Minibinder design against a Methanosarcinales acylphosphatase

Target acylphosphatase, possibly one domain of the protein: MDGRYYNVTVTGDVQDIGFRNFIESTANLYHVRGYVFNDPDGSVRMLCGGSVESVNELFHAIQTRAPPGISIGQFVKDEIITDIDLNIPSEFLKLGTDEIADIGRKLEGC

Starting minibinder, 68 residues: SEILKIFEQFGLNKDEIAGEGDIFKVKISEEKIKKILKALEENGYKVSAMPVKKKKDGSEPYYIILYQ

A model of the two together, with the target as the first chain:
Amino acid sequence: MDGRYYNVTVTGDVQDIGFRNFIESTANLYHVRGYVFNDPDGSVRMLCGGSVESVNELFHAIQTRAPPGISIGQFVKDEIITDIDLNIPSEFLKLGTDEIADIGRKLEGC
Amino acid sequence: SEILKIFEQFGLNKDEIAGEGDIFKVKISEEKIKKILKALEENGYKVSAMPVKKKKDGSEPYYIILYQ
């Protein structure tokens, strides 16, 4: 199954306010594989894999439908072209578990 | 950690590894990253690597290793 892979960096007021939860949910909705995680430099990063259509829908949704409180400064995407097996999971996963929004979701899901 | 021991077996020194939170940033060649990923998988880790290209500020390219 052919796909495209992207390294994405999102700057702004983006960490620890539920952005990764939103991205995880949205990526799985559009069938994009990969990870979203906080970088210690203050950015949110993604490793994305999927069809061009699915990935573009995800990127559009992130930039147009991010929840209130999230302020995107830059959205930088670079296509990954490599011979390395990136070992991307079959679904989209959030790394890290201790966001305030993440804690709220766990309580509601009980 | 066991991951750091594996990095050391491949000759990575402390200048080539920065670990924080859920990731490791490593400054290594493409050939070396393939070997490290294979070794980590053989030791039971679920890992992925994300290449980060050189930026305008002159920073050197590196890989982010993501693990669960």

The site spanned target strands carrying N7, Y35, F37, D39, R45 and L47, and a neighbouring loop that included I80 through N87. The binder met it mainly with strands 2 to 4 and helix 2. All structures and binding effects here were computed, not measured. Each step changed binder residues in the baseline, meaning the best design up to that point.

Step 1 combined I33N, in helix 2 against target I84, with M50F, in strand 3 against target N7, F37 and L47. Computed binding was about the same, and the baseline stayed. In a shifted pose, binder F50 also reached target Y35 and I80, while N33 only grazed target I84. A broader aromatic contact may have offset the loss of an aliphatic one.

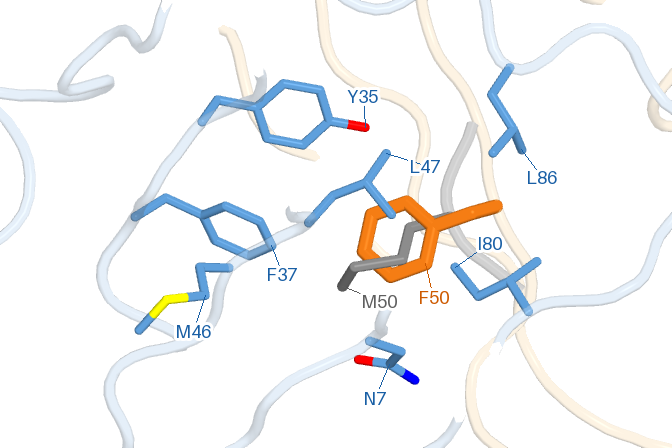
M50F near target N7, Y35, F37 and L47, with the old side chain gray, the new one orange and target residues blue. Each close-up shows one of several predicted models, with close polar atoms joined by dashes; only those that persist from model to model count as bonds in the text.

Step 2 made E2K, E8K, F24N and L37I. Only L37 had any steady contact, brushing target I84 and D85. The variant was predicted to lose affinity and was dropped. It could not be placed reliably on the target, so contacts offered no explanation. Losing a hydrophobic ring from strand 2 may have unsettled the binder's own fold.

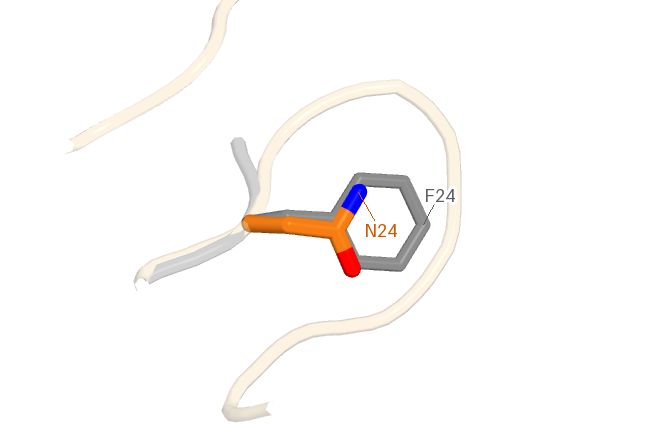
F24N overlaid on the baseline pose, with no target residue close enough to draw.

Step 3 paired A49G in strand 3 with Y63N in strand 4. The alanine had lightly touched target L47 and L86, and the tyrosine had rested on target I84. The variant was expected to bind about as well as the baseline, which was retained. The pose moved, and binder G49 formed a backbone hydrogen bond with target L86 while binder V47 lost its bond to target N87, possibly an even trade.

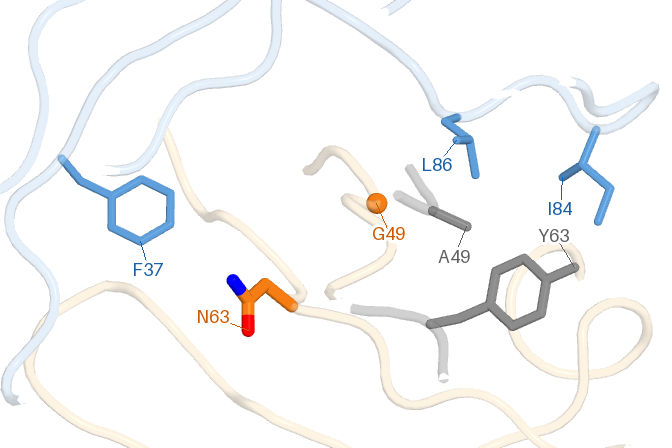
A49G and Y63N with target F37, I84 and L86.

Step 4 tried E30N and P51F. Binder E30 had hydrogen-bonded to target T82, beside target D83 and I84. Binder P51 had lain against target I80, its backbone bonded to target N7. The predicted call was reduced binding, and neither change was kept. No dependable pose emerged. Proline restrains the backbone, and that restraint may have helped present strand 3 to the target.

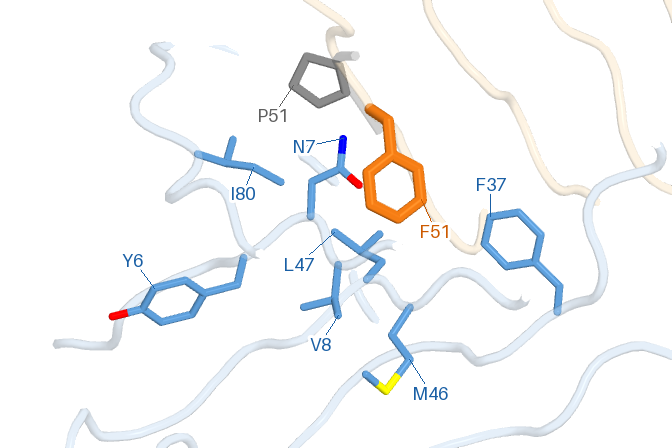
P51F overlaid on the baseline pose near target N7, F37, L47 and I80.

Step 5 made E30K, I33T, V47F and K53E. The first two positions had contacted target I84, V47 had a backbone bond to target N87, and K53 had no steady partner. The modelled takeaway was that binding held roughly steady, so the baseline stood. In a shifted pose, binder K30 formed a salt bridge with target D83, perhaps offset by the lost bond to target T82 and lighter packing from binder T33. Binder F47 kept the backbone bond.

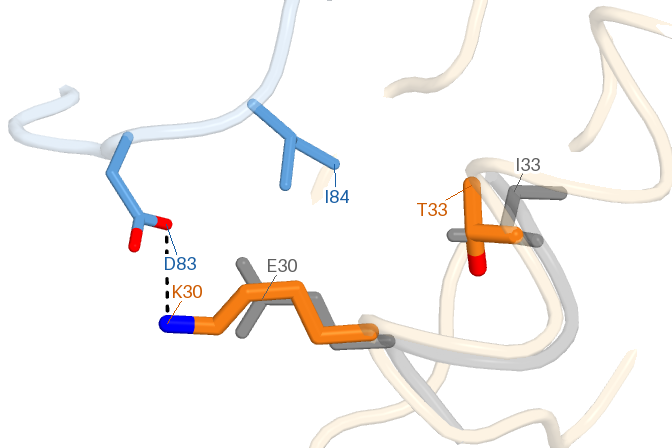
E30K and I33T beside target D83 and I84, with the old binder overlaid on the new pose.

Step 6 combined E20D and S48D. Binder E20 had leaned on target P40, while S48 had sat against target Y35 and bonded to the backbone of target L86 and N87. Computed binding was far weaker, and the pair was discarded. The pose was uncertain, but a charged aspartate would plausibly fit poorly where a small hydroxyl had nestled between a ring and backbone.

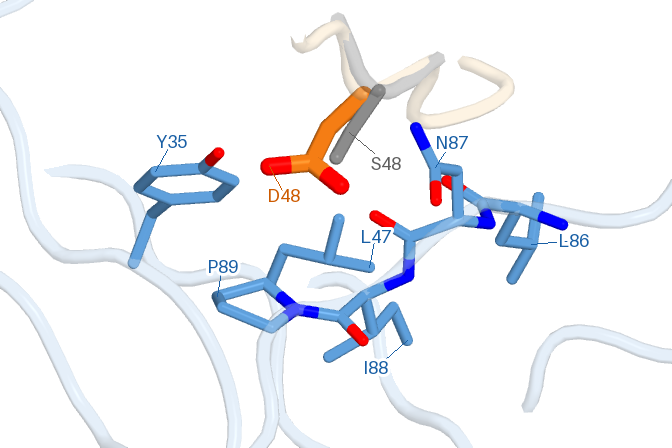
S48D overlaid on the baseline pose near target Y35, L86 and N87.

Step 7 introduced E20V and P51V, at the residues contacting target P40 and target N7 and I80, respectively. The variant was predicted to lose a great deal of affinity and was set aside. It had no reliable pose. Valine is hydrophobic and close to proline in size, so those properties alone may not suffice at position 51, though E20V could have contributed.

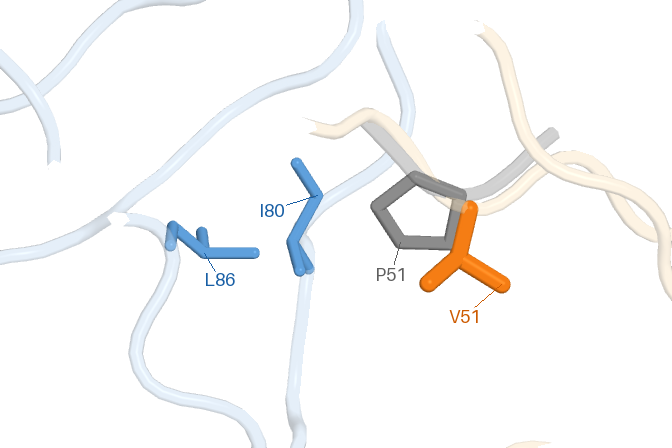
P51V overlaid on the baseline pose beside target I80 and L86.

Step 8 made E41L, at a helix 2 residue bonded to target N87, and P51G, at the proline against target I80. The variant was expected to bind far less tightly than the baseline and was rejected. Its placement was unresolved. Glycine removes both packing surface and backbone restraint, and leucine cannot make glutamate's side-chain hydrogen bond, so either could have mattered.

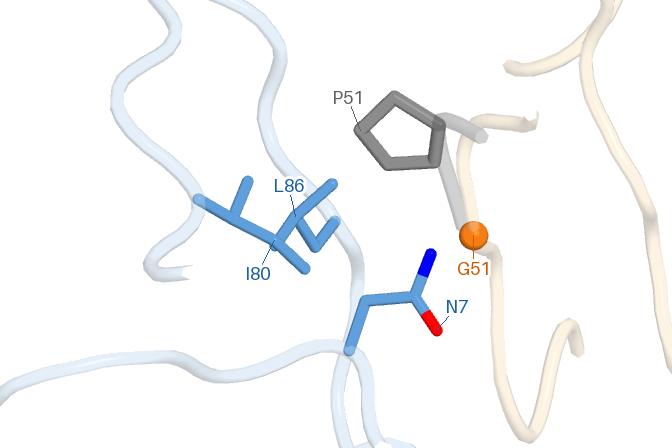
P51G overlaid on the baseline pose near target N7, I80 and L86.

Step 9 combined L37A, K53Y, L66D and Q68E. Binder L66 had covered target Y35, F37 and L95, whereas the others had made marginal contact or none. The predicted call was sharply reduced binding, and nothing was carried forward. With no trustworthy pose, one likely cause was the cost of putting a carboxylate against that hydrophobic patch.

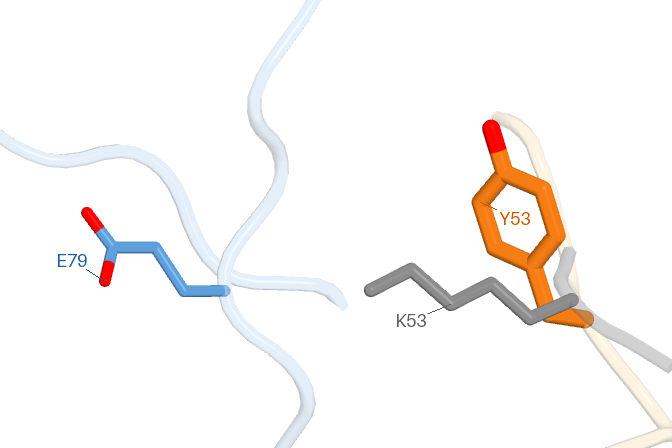
K53Y overlaid on the baseline pose near target E79.

Step 10 paired K34E, in helix 2 against target D83 and I84, with I65V, at a strand 4 residue without steady target contact. The takeaway from modelling was improved binding, and this became the baseline. Binder E34 still touched target I84, and binder L37 and P51 gained packing on target L86. A closer fit to that leucine may have helped, but neither change was isolated.

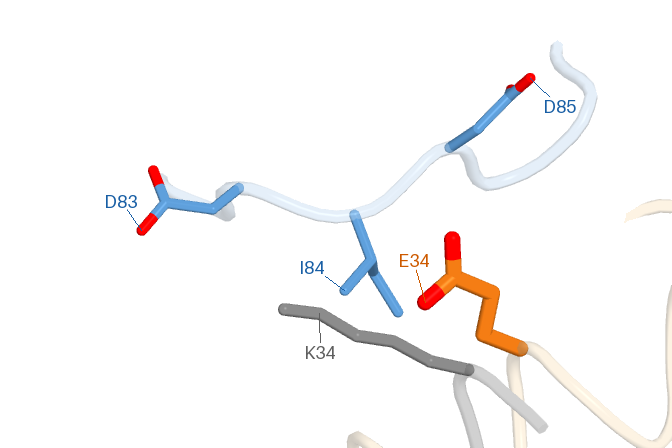
K34E beside target D83, I84 and D85.

Step 11 made V52L alone, at a loop residue that had grazed target N7 and R45. Computed binding was tighter, and the change was kept. The leucine still touched both only lightly, but binder V65 now met target L95 and binder Y67 bonded to the backbone of target N87. The benefit therefore seemed indirect, perhaps through the seating of strand 4.

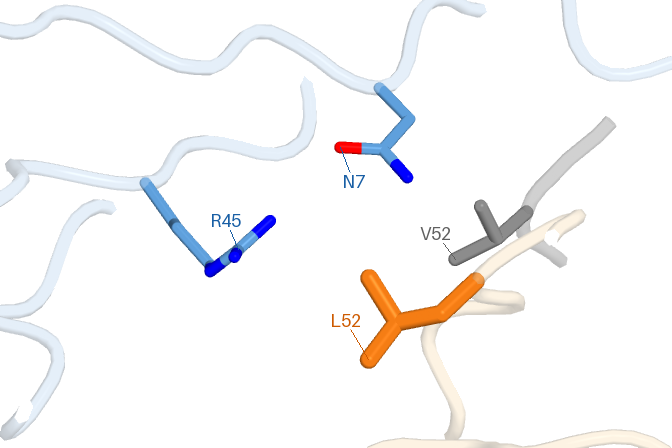
V52L beside target N7 and R45.

Step 12 made E20Q, E34K, V47A and K55L. Binder E20 had skimmed target P40, E34 had rested on target I84, V47 had bonded to target N87, and K55 had no steady partner. The variant was predicted to gain affinity and became the baseline. Binder Q20 brushed target E99, while K34 and A47 preserved their positions' contacts. Binder M50 reached target M46 and binder K53 formed a salt bridge with target D78, both possible sources of the gain. The return to lysine suggested that E34 had not been essential.

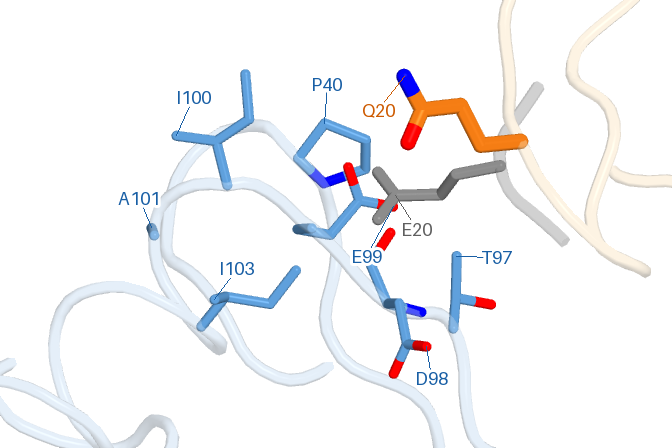
E20Q with target P40, E99 and nearby residues.

Step 13 combined G19A in strand 1 with E60Q in a loop, neither position in steady contact with the target. The variant was expected to bind more tightly than the baseline and replaced it. Both new residues stayed off the interface, although binder L37 regained target L86 and binder Y63 settled against target D39. Direct contacts did not explain the gain; alanine may have stiffened the strand.

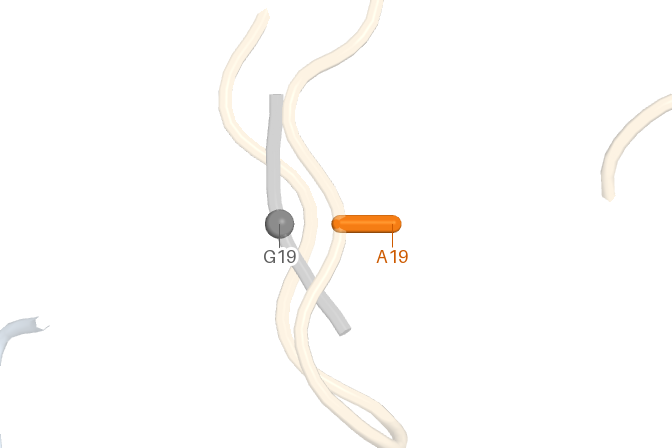
G19A, with no target residue close enough to draw.

Step 14 made I23M, K34Y, P51L and Y63H. The old residues had touched, respectively, target F37, target I84, target N7, I80 and L86, and target F37, D39 and R45. The predicted call was greatly reduced binding, and the baseline stayed. No credible pose was found. Losing the proline again was a plausible cause, as was disturbing the tyrosine's hydrogen bond to target D39.

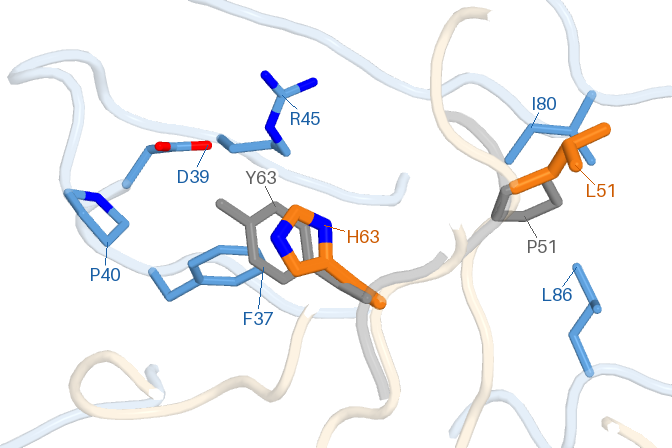
Y63H and P51L overlaid on the baseline pose near target F37, D39, R45, I80 and L86.

Step 15 paired L4R, at a helix 1 residue without steady target contact, with L37M, at the leucine against target L86. The computed takeaway was little difference in binding, and neither was adopted. Binder R4 grazed target E108 and C110, while M37 had no steady partner. The leucine's contact thus appeared dispensable.

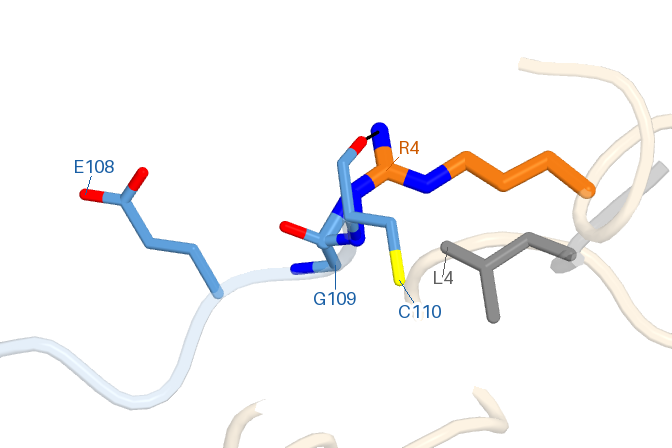
L4R near target E108, G109 and C110.

Step 16 made L37I, L52V, V65G and L66K. Binder L37 had contacted target L86, and L52 target R45. Binder V65 by now covered target Y35, F37 and L95, while L66 only brushed target L95. Computed binding was much weaker, and the set was dropped. All four new residues touched the target only faintly. Stripping the side chain from position 65 probably hurt, as may undoing the favorable V52L.

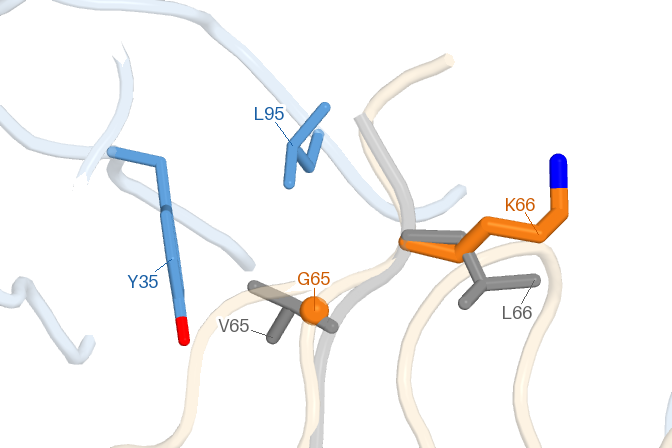
V65G and L66K near target Y35 and L95, with the old binder overlaid on the new pose.

Step 17 combined M50Y, P51F, L52V and Y67P. Binder M50 had spread across the target strands, P51 had met target N7, I80 and L86, and L52 target R45. Binder Y67 had bonded to target N87 and lain against target P89 and L93. The variant was predicted to lose much of its affinity and was discarded. Its pose was unreliable. Several central contacts were altered together, and a proline could also have distorted strand 4.

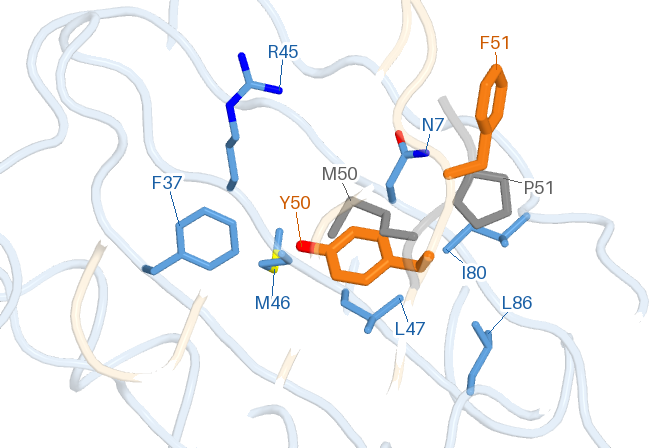
M50Y and P51F with target N7, F37, R45, I80 and L86.

Step 18 tried L4R again, away from the interface, with I33L, at the isoleucine against target I84. The variant was expected to bind about as well as the baseline, which remained. Binder R4 found no steady partner, and L33 kept the contact with target I84, suggesting that either aliphatic side chain could serve there.

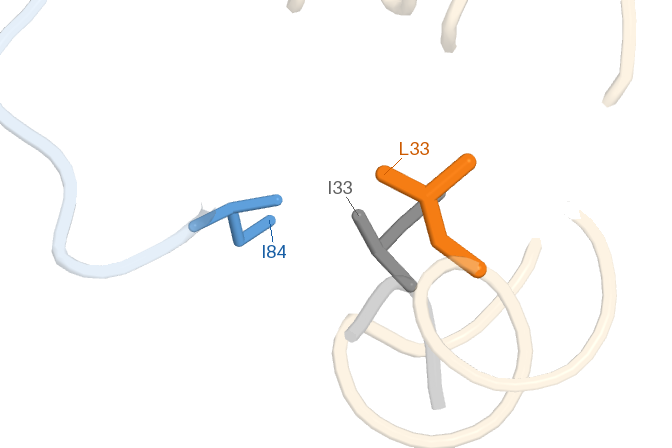
I33L beside target I84.

The best design overall came from step 13 and was predicted to bind far better than the start, with a confidently modelled interface. It carried G19A, E20Q, V47A, V52L, K55L, E60Q and I65V.

Final sequence: SEILKIFEQFGLNKDEIAAQGDIFKVKISEEKIKKILKALEENGYKASAMPLKKLKDGSQPYYIVLYQ

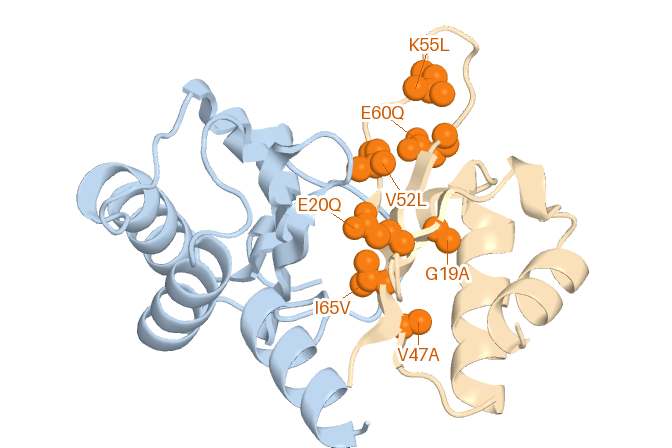
The final complex, with the target pale blue, the binder pale orange and side chains that differ from the start as orange spheres.

For this target, the predictions favored a hydrophobic sheet face edged with hydrogen bonds. Binder strand 3 carried much of it, with backbone bonds from positions 47 and 49 to target N87 and L86, a small hydroxyl at 48 beside target Y35, and a large hydrophobic residue at 50 across the target strands. Proline was favored at 51, since every variant replacing it fared worse, though always with other changes present. Leucine over valine at 52 was the only gain isolated to one change.

On strand 4, the favored design placed Y63 against target F37, D39 and R45, a compact hydrophobic V65 on target Y35, F37 and L95, and Y67 by target N87, P89 and L93. Binder I23 added cover for target F37. Helix 2, facing target I84 and L86, tolerated more variety. The predictions argued against variants with aspartate at 48, glycine at 65, a charge at 66, proline at 67 or asparagine at 24, each an inference from combined changes.